# Reading a minibinder's interface with a Chlamydiota phosphatase

The target was a protein-tyrosine-phosphatase from the bacterial phylum Chlamydiota, or possibly one domain of that protein. The site on it consisted mostly of loops, bordered by helical surface, and offered a mixture of aromatic, polar and charged side chains.

Target sequence: MKTVRVMFVCMGNICRSPAAEGILKHLAQNESLSLHVESCGVGDWHVGQAPDRRIQEASKARGIVLTSRAQQFQKDFFDHFDYILVADKEVLKFLYQYARTPEYKAKIALMTEFSSLYKGQDVPDPYYQPGGAFELVLDMLEESCEGLLNHIRNKEGVT

Starting minibinder, 67 residues in three helices: QSEKDRIMAAMDLEVLRLQVEWYERHLGRIESEGLMRTDGSRASFEAPRAAYAKYLARYLEVRAAEQ

Predicted complex (target, then binder):
């Protein structure tokens, strides 16, 4: 069985991408698919840190435990991952410039690409927001990760 | 720490330029959009500034070596 490798990318790797990683791992627990899931950030200022406590608490209330530690995106990830899924168009633009071949570019898409509800939308950065911004992020990422799993099942069944 | 240094050392001039430009836009966004106010953490803004200074210094060093 081929392992499908997914990398989630946001700015700091403490809110959006750790949540996406945790959600996809959670949704895939009872699947026959073989998945390898990680997350990372464009910046390095949080490297080594646990996810933001607020996203941890909101995720835990949904039964999702976040276990990642922040890491920075590396160019070798283009060789090691099948999907490189980004939180917003700013990160998308950065990684497109970073990707030097059409094959690498083809791996990059928004986290919301596979969501029927949110396709093409940025996942908003909750870090500096008051109130319930973390619940919106989790709603968007759950829908997006469900769509991603459906896409992977269909693609791996054909190819 | 040493992982950050290893990753940065492996970056070529064009990748370093992209990192520098990204940090400049991010810091400008923090200042102009008032992103500083939500959790009150001064350290979260100082860390990106320190990272920017490191990438800028490395970029200038590599650029000079390629002249």
């Amino acid at each position: 069985m081929k392992t499908v490798r997914v990398m989630f990318v946001c700015m700091g790797n403490i809110c959006r991408s750790p949540a996406a990683e945790g959600i996809l791992k959670h949704l895939a627990q009872n699947e026959s698919l073989s998945l390898h899931v990680e997350s990372c950030g464009v910046g390095d200022w949080h490297v080594g840190q646990a996810p933001d406590r607020r996203i941890q608490e909101a995720s835990k209330a949904r039964g999702i435990v976040l276990t990642s530690r922040a890491q920075q995106f590396q160019k070798d990830f283009f060789d090691h991952f099948d999907y490189i899924l980004v939180a917003d168009k700013e990160v998308l633009k950065f990684l497109y410039q970073y990707a030097r071949t059409p094959e690498y570019k083809a791996k990059i898409a928004l986290m919301t690409e596979f969501s029927s509800l949110y396709k093409g939308q940025d996942v908003p950065d909750p870090y500096y927001q008051p109130g319930g911004a973390f619940e919106l992020v989790l709603d968007m990422l759950e829908e997006s990760c469900e769509g991603l799993l459906n896409h992977i099942r269909n693609k791996e069944g054909v190819t | 720490q040493s992982e950050k240094d290893r990753i940065m050392a492996a970056m070529d001039l064009e990748v370093l330029r992209l990192q520098v430009e990204w940090y400049e836009r991010h810091l400008g966004r923090i200042e102009s959009e008032g992103l500083m106010r939500t959790d009150g953490s001064r350290a979260s803004f100082e860390a990106p500034r320190a990272a920017y200074a490191k990438y800028l210094a490395r970029y200038l060093e590599v650029r000079a070596a390629e002249q």

All structures and binding outcomes described here came from computation, and none was measured. Each step made one substitution in the template, meaning the best design so far, and compared the resulting variant with it.

## Polar contacts with the target's loops

The first step was D12→S, in the loop after the binder's first helix, where the aspartate formed a salt bridge with target R100. Predicted affinity was reduced, and the variant could not be placed reliably on the target. Serine has no charge to offer the arginine, which probably accounted for the loss. The template kept D12.

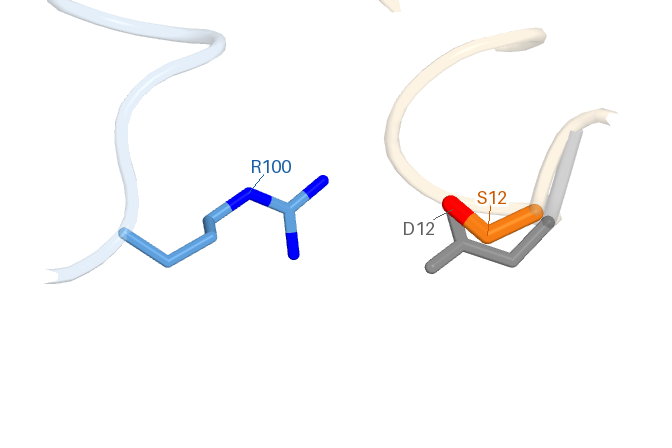
D12→S laid onto the earlier pose near target R100, with the old side chain gray, the new one orange and target residues blue. Dashes in these pictures mark polar contacts in a single prediction; the text follows the consensus of the predictions, so the two can differ.

Next came A51→D in the third helix, where the alanine only grazed target D44. The modeling suggested looser binding than the template's and gave no dependable arrangement of the two proteins. A carboxylate so near the target's own aspartate would likely be repelled, and the substitution was dropped.

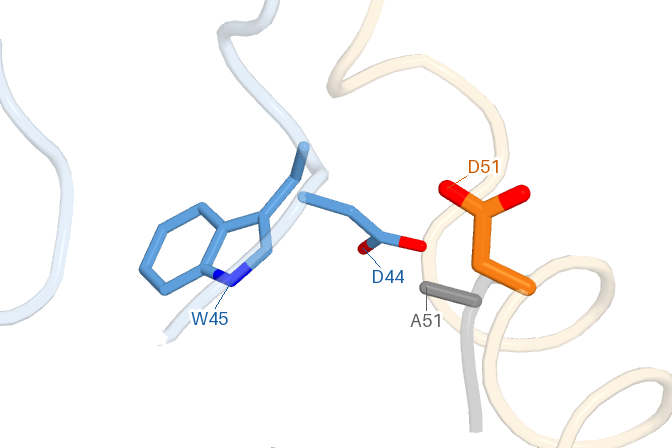
A51→D on the binder, beside target D44 and W45.

One turn farther along, Y55→Q replaced a tyrosine that hydrogen-bonded to target D44 and Q72. According to the structural model, binding decreased, and the binder's position became uncertain. Glutamine can also form hydrogen bonds, but it may have lacked the reach and rigidity of the ring. Y55 stayed.

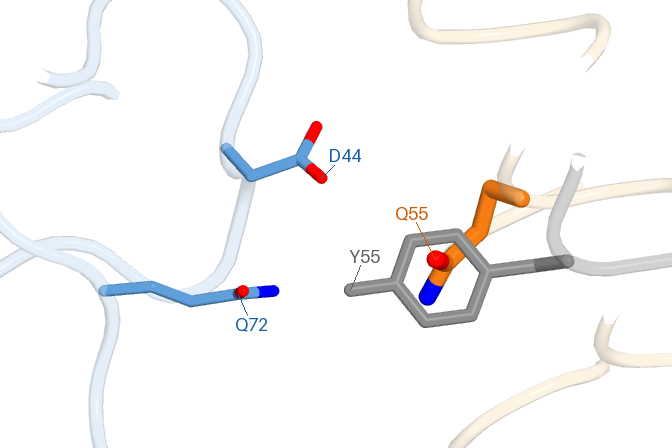
Y55→Q on the binder, with target D44 and Q72.

## The first two helices and nearby loops

H26→F changed a second-helix histidine that rested against target M11 and W45. This variant's predicted affinity about matched the template's. Phenylalanine touched the same residues, suggesting that a flat ring was enough here and that histidine's polar atoms added little. The template kept H26.

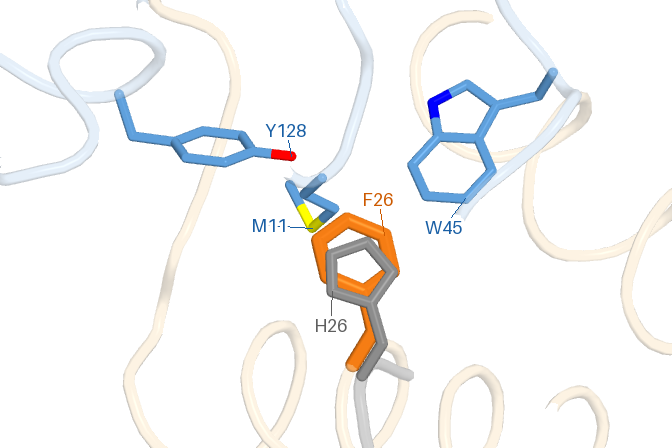
H26→F on the binder, with target M11, W45 and Y128.

In the first helix, I7→R replaced an isoleucine lying against target Q74. The computed verdict was an impaired binder, with no trustworthy bound structure. A long, charged side chain was presumably a poor replacement for a compact nonpolar contact, even though the partner was itself polar. Arginine was not kept.

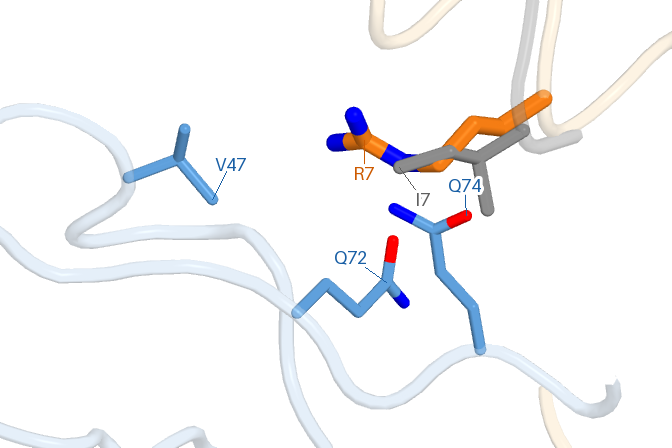
I7→R on the binder, near target V47, Q72 and Q74.

K4→Y altered a first-helix lysine that hydrogen-bonded to the backbone of target D44 and lay along D44 and V47. The variant was predicted to underperform the template, and its placement was unresolved. A rigid ring may have been unable to follow the path of the flexible lysine, which remained in the design.

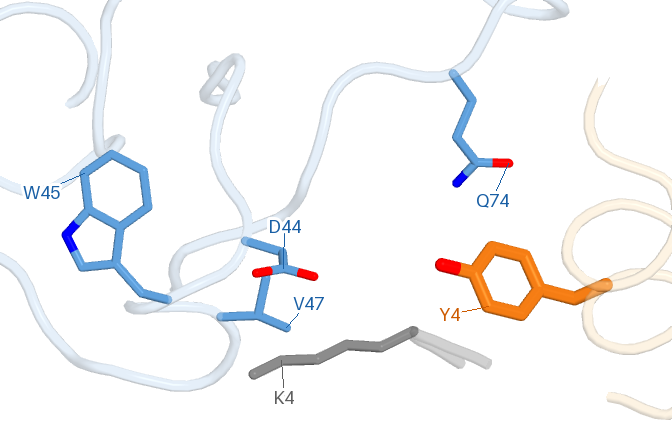
K4→Y laid onto the earlier pose, with target D44, W45, V47 and Q74.

L35→V shortened a residue in the loop after the second helix, where leucine leaned on target Y128. Expected affinity fell, and no convincing complex emerged. Valine is also hydrophobic, but it branches closer to the backbone and perhaps could not reach the tyrosine. L35 was retained.

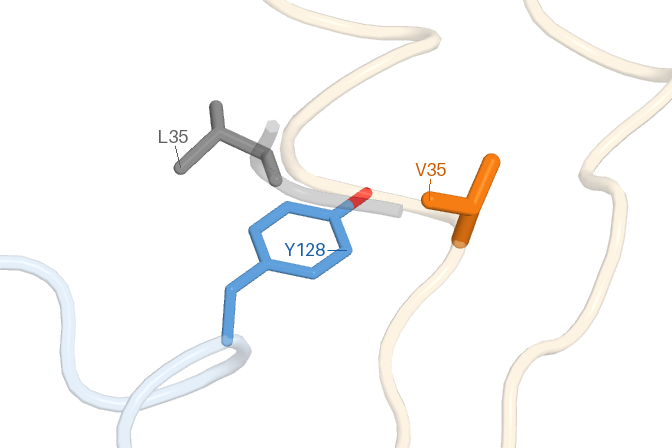
L35→V laid onto the earlier pose, beside target Y128.

W22→Y came in the middle of the second helix, where tryptophan nestled among target M11, V42, W45 and F94. The modeling pointed to looser binding, without settling on a bound orientation. This pocket was largely nonpolar, so one plausible cost was burying tyrosine's hydroxyl without a good hydrogen-bond partner. The template was unchanged.

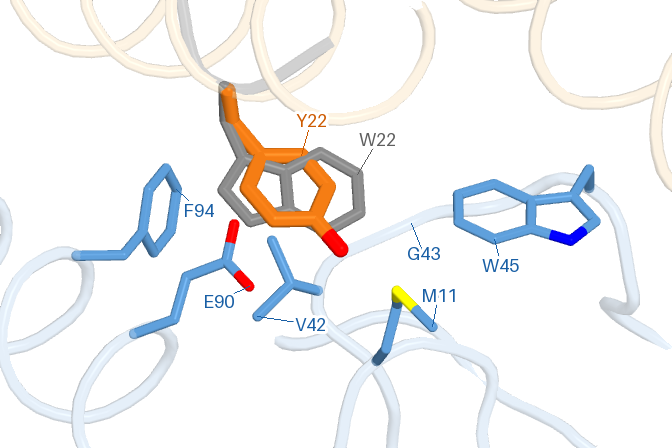
W22→Y laid onto the earlier pose, among target M11, V42, G43, W45, E90 and F94.

A turn earlier, L18→W enlarged a leucine that sat against F94 and Q97 on a target helix. The structural model indicated decreased binding and offered no reliable view of the new contacts. Tryptophan may simply have been too bulky for the gap between the helices, and leucine stayed.

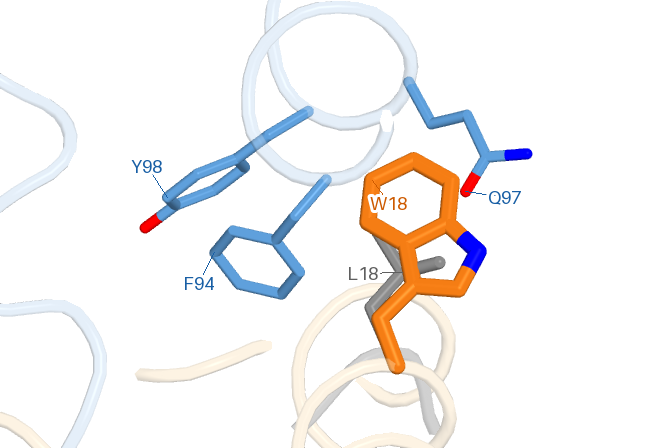
L18→W on the binder, facing target F94, Q97 and Y98.

I7→V returned to the isoleucine beside target Q74. For this variant, computed affinity was roughly level with the template's. Valine touched target Q72 as well as Q74, while elsewhere binder R25 lost its salt bridge to target E90. Taken with the arginine result, this suggested that a compact hydrophobic residue suited the position. I7 remained.

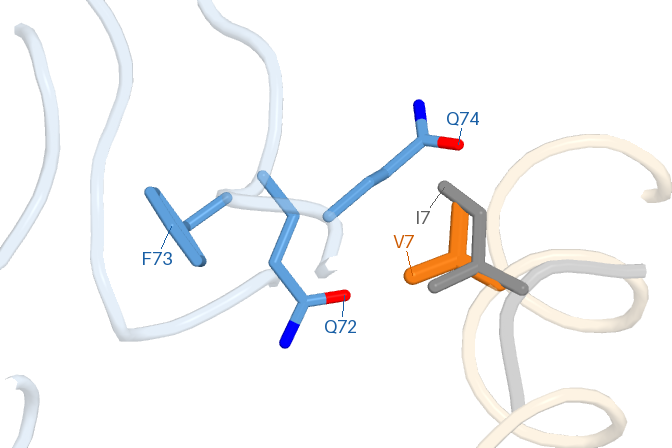
I7→V on the binder, with target Q72, F73 and Q74.

D12→E lengthened the loop aspartate that paired with target R100, preserving its charge. The prediction was a poorer binder whose docking could not be trusted. Since serine had also fallen short, the position seemed to need more than small size or negative charge alone. Aspartate's particular geometry may have suited the salt bridge or the loop, and it was kept.

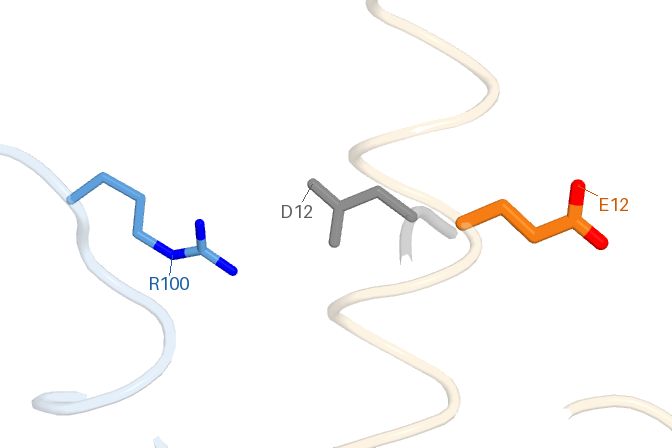
D12→E laid onto the earlier pose, next to target R100.

Y23→A removed a second-helix ring that lay against target W45 and hydrogen-bonded to both the side chain and backbone of target D44. The variant ranked below the template in predicted binding, with no well-defined complex. A methyl group could supply neither the polar bonds nor the broad contact, the likely reason for the drop. Y23 stayed.

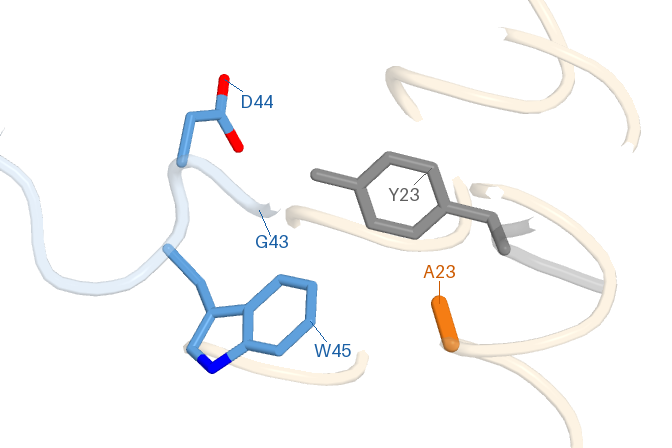
Y23→A on the binder, with target G43, D44 and W45.

## The two ends of the interface

D39→V changed a residue at the start of the third helix that had no consistent contact with the target. Predicted affinity was essentially unchanged. Valine did reach target Y128, but the added contact apparently brought no net benefit, and the substitution was not carried forward.

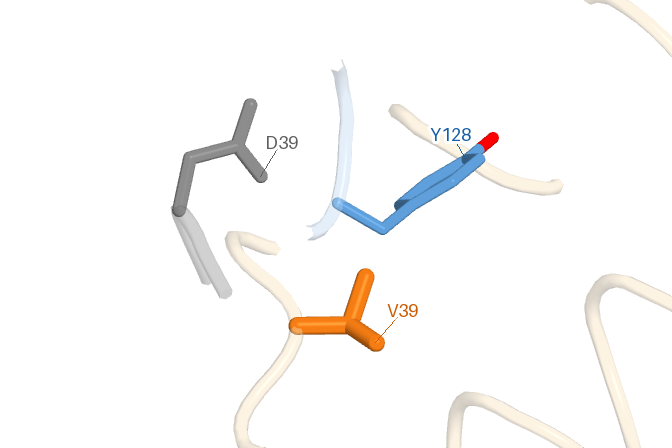
D39→V near target Y128, with the old binder laid onto the new pose.

Near the beginning of the second helix, V15→E replaced a valine that touched target Y98. The modeled complex suggested much tighter binding, and this variant became the template.

Glutamate kept the Y98 contact, lay against target K75 and formed salt bridges with both K75 and R100. Supplying an acid to these two basic side chains was probably the source of the gain. It appeared to outweigh several costs elsewhere: binder R25 lost its bridge to target E90 and came close to the like-charged target K93, while binder Y55 lost its hydrogen bond to target D44.

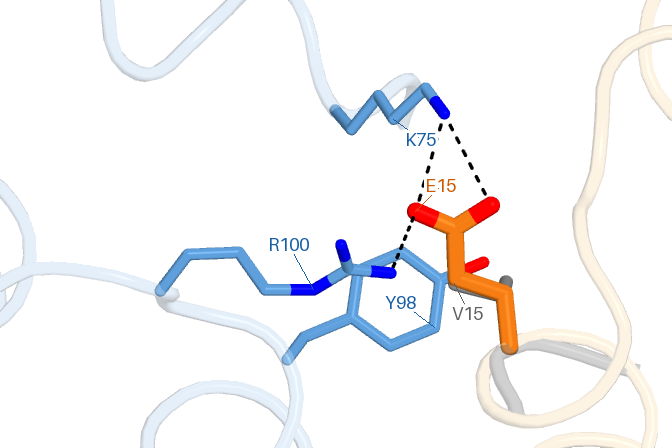
V15→E on the binder, with target K75, Y98 and R100.

## The central pocket and its surroundings

With E15 in place, W22→F changed the tryptophan lodged among target M11, V42, G43, W45 and F94. According to the structural model, binding increased, and F22 joined the template.

Phenylalanine retained target M11, V42 and F94 as neighbors and exchanged G43 and W45 for E90 and V91. Binder Q19 and Y23 gained hydrogen bonds to the backbone of target V42, and Y23 also settled against that residue. A smaller ring without tyrosine's hydroxyl may have let the helix seat better, although tyrosine had been tried on a different template.

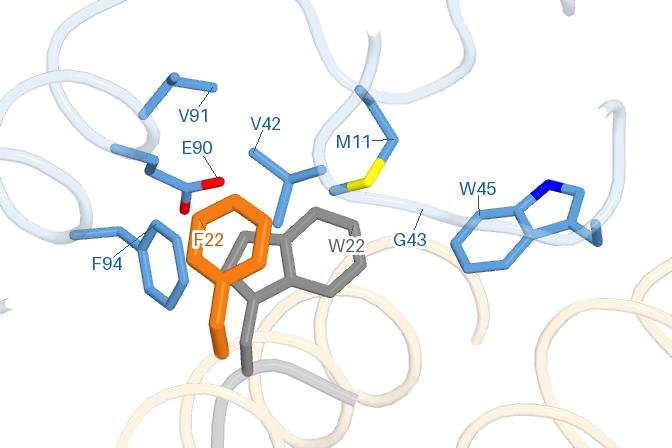
W22→F on the binder, among target M11, V42, G43, W45, E90, V91 and F94.

P48→A replaced a third-helix proline that rested on target W45. The variant's predicted affinity rose above the template's, so A48 was carried forward with E15 and F22.

Alanine kept the W45 contact. Binder F22 shifted from target E90 and V91 to G43 and W45, and binder Y23 traded its hydrogen bond to the target's V42 backbone for one to D44. Proline lacks the amide hydrogen that helices use for internal bonding, so alanine plausibly allowed a more regular helix and a better fit around W45.

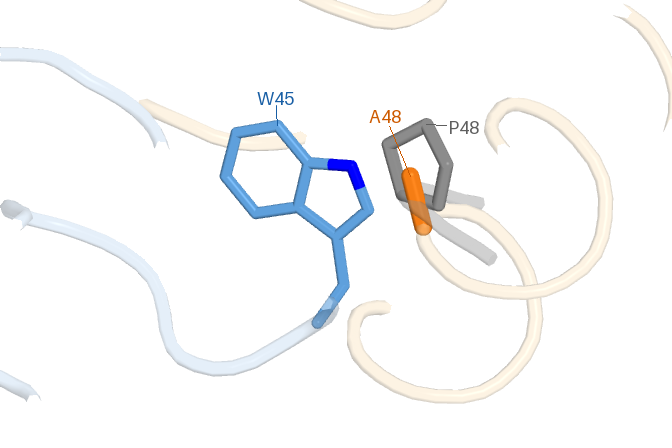
P48→A on the binder, against target W45.

F22→V then shrank the residue surrounded by target M11, V42, G43, W45 and F94. The computed verdict was a weaker binder. Valine no longer reached M11 or G43, and hydrogen bonds disappeared between the binder's G40 backbone and target Y127, and between binder S44 and target W45. It probably underfilled the pocket, with effects spreading to the third helix. F22 stayed.

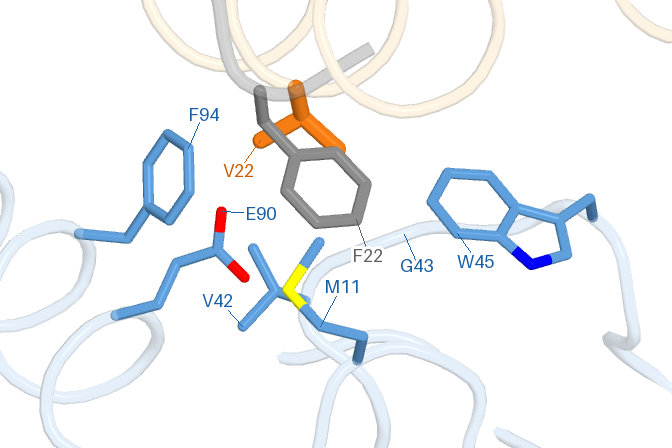
F22→V on the binder, among target M11, V42, G43, W45, E90 and F94.

R37→E reversed the charge of a binder loop residue that only brushed target Y128. In predicted binding, it stood about even with the template. Glutamate made no lasting contact with the target, which suggested that charge mattered little at this spot. The template kept R37.

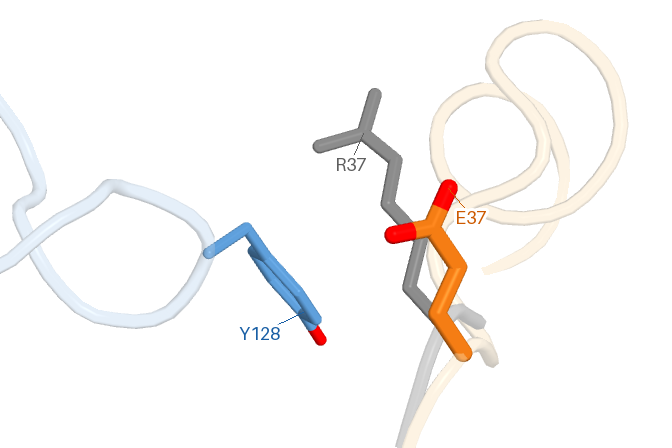
R37→E on the binder, near target Y128.

F22→M put a flexible chain in place of the ring touching target M11, V42, G43, W45 and F94. Expected affinity stayed about the same. Methionine reached all of these except G43, including the M11 that valine had missed. The pocket therefore seemed to need sufficient nonpolar bulk more than an aromatic ring. F22 was retained.

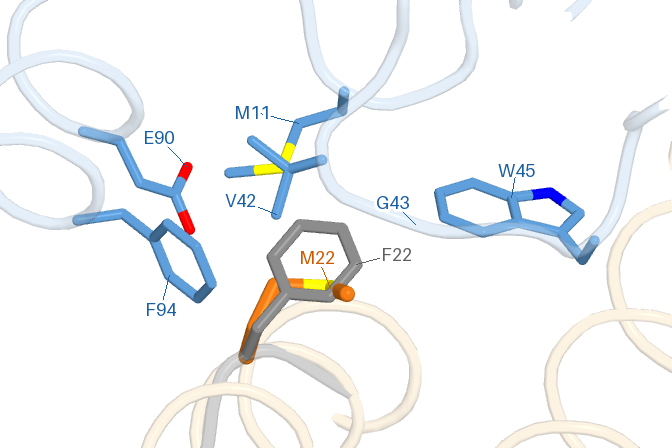
F22→M on the binder, among target M11, V42, G43, W45, E90 and F94.

## The whole interface

The best design of the series carried V15→E/W22→F/P48→A. It was predicted to bind far better than the starting design, and its interface was modeled with confidence.

Final sequence: QSEKDRIMAAMDLEELRLQVEFYERHLGRIESEGLMRTDGSRASFEAARAAYAKYLARYLEVRAAEQ

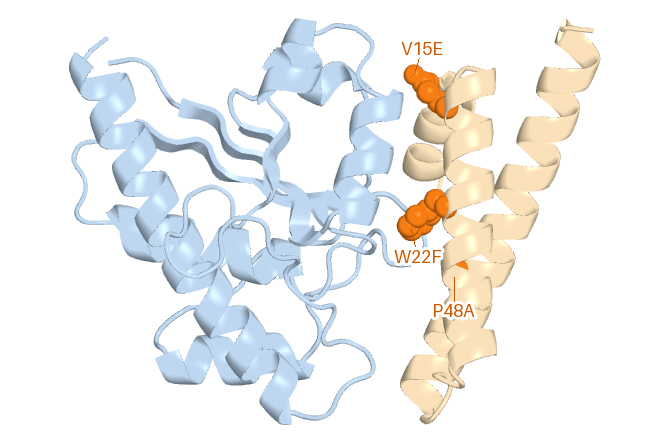
The final complex, with the target pale blue, the binder pale orange and side chains that differ from the start as orange spheres.

The predictions favored a binder that met the target's basic patch with well-placed acids. Glutamate at binder position 15, bridging target K75 and R100, gave the largest modeled gain. At position 12, aspartate was preferred over both serine and glutamate. An acid was unwelcome at position 51, beside target D44, while reversing the charge at position 37 made little difference.

In the pocket formed by target M11, V42, W45 and F94, the predictions favored phenylalanine or methionine at binder position 22. Tryptophan did less well, and tyrosine and valine were residues to avoid. Around target D44 and W45, the preferred binder residues were K4, Y23 and Y55, with alanine rather than proline at 48 and either histidine or phenylalanine at 26.

Toward the edges, the models favored moderately sized hydrophobic side chains on the binder: isoleucine or valine at 7 against target Q74, leucine at 18 against target F94, and leucine at 35 against target Y128. The choices to avoid there were a long charged residue at 7, a bulky ring at 18 and a shorter branch at 35.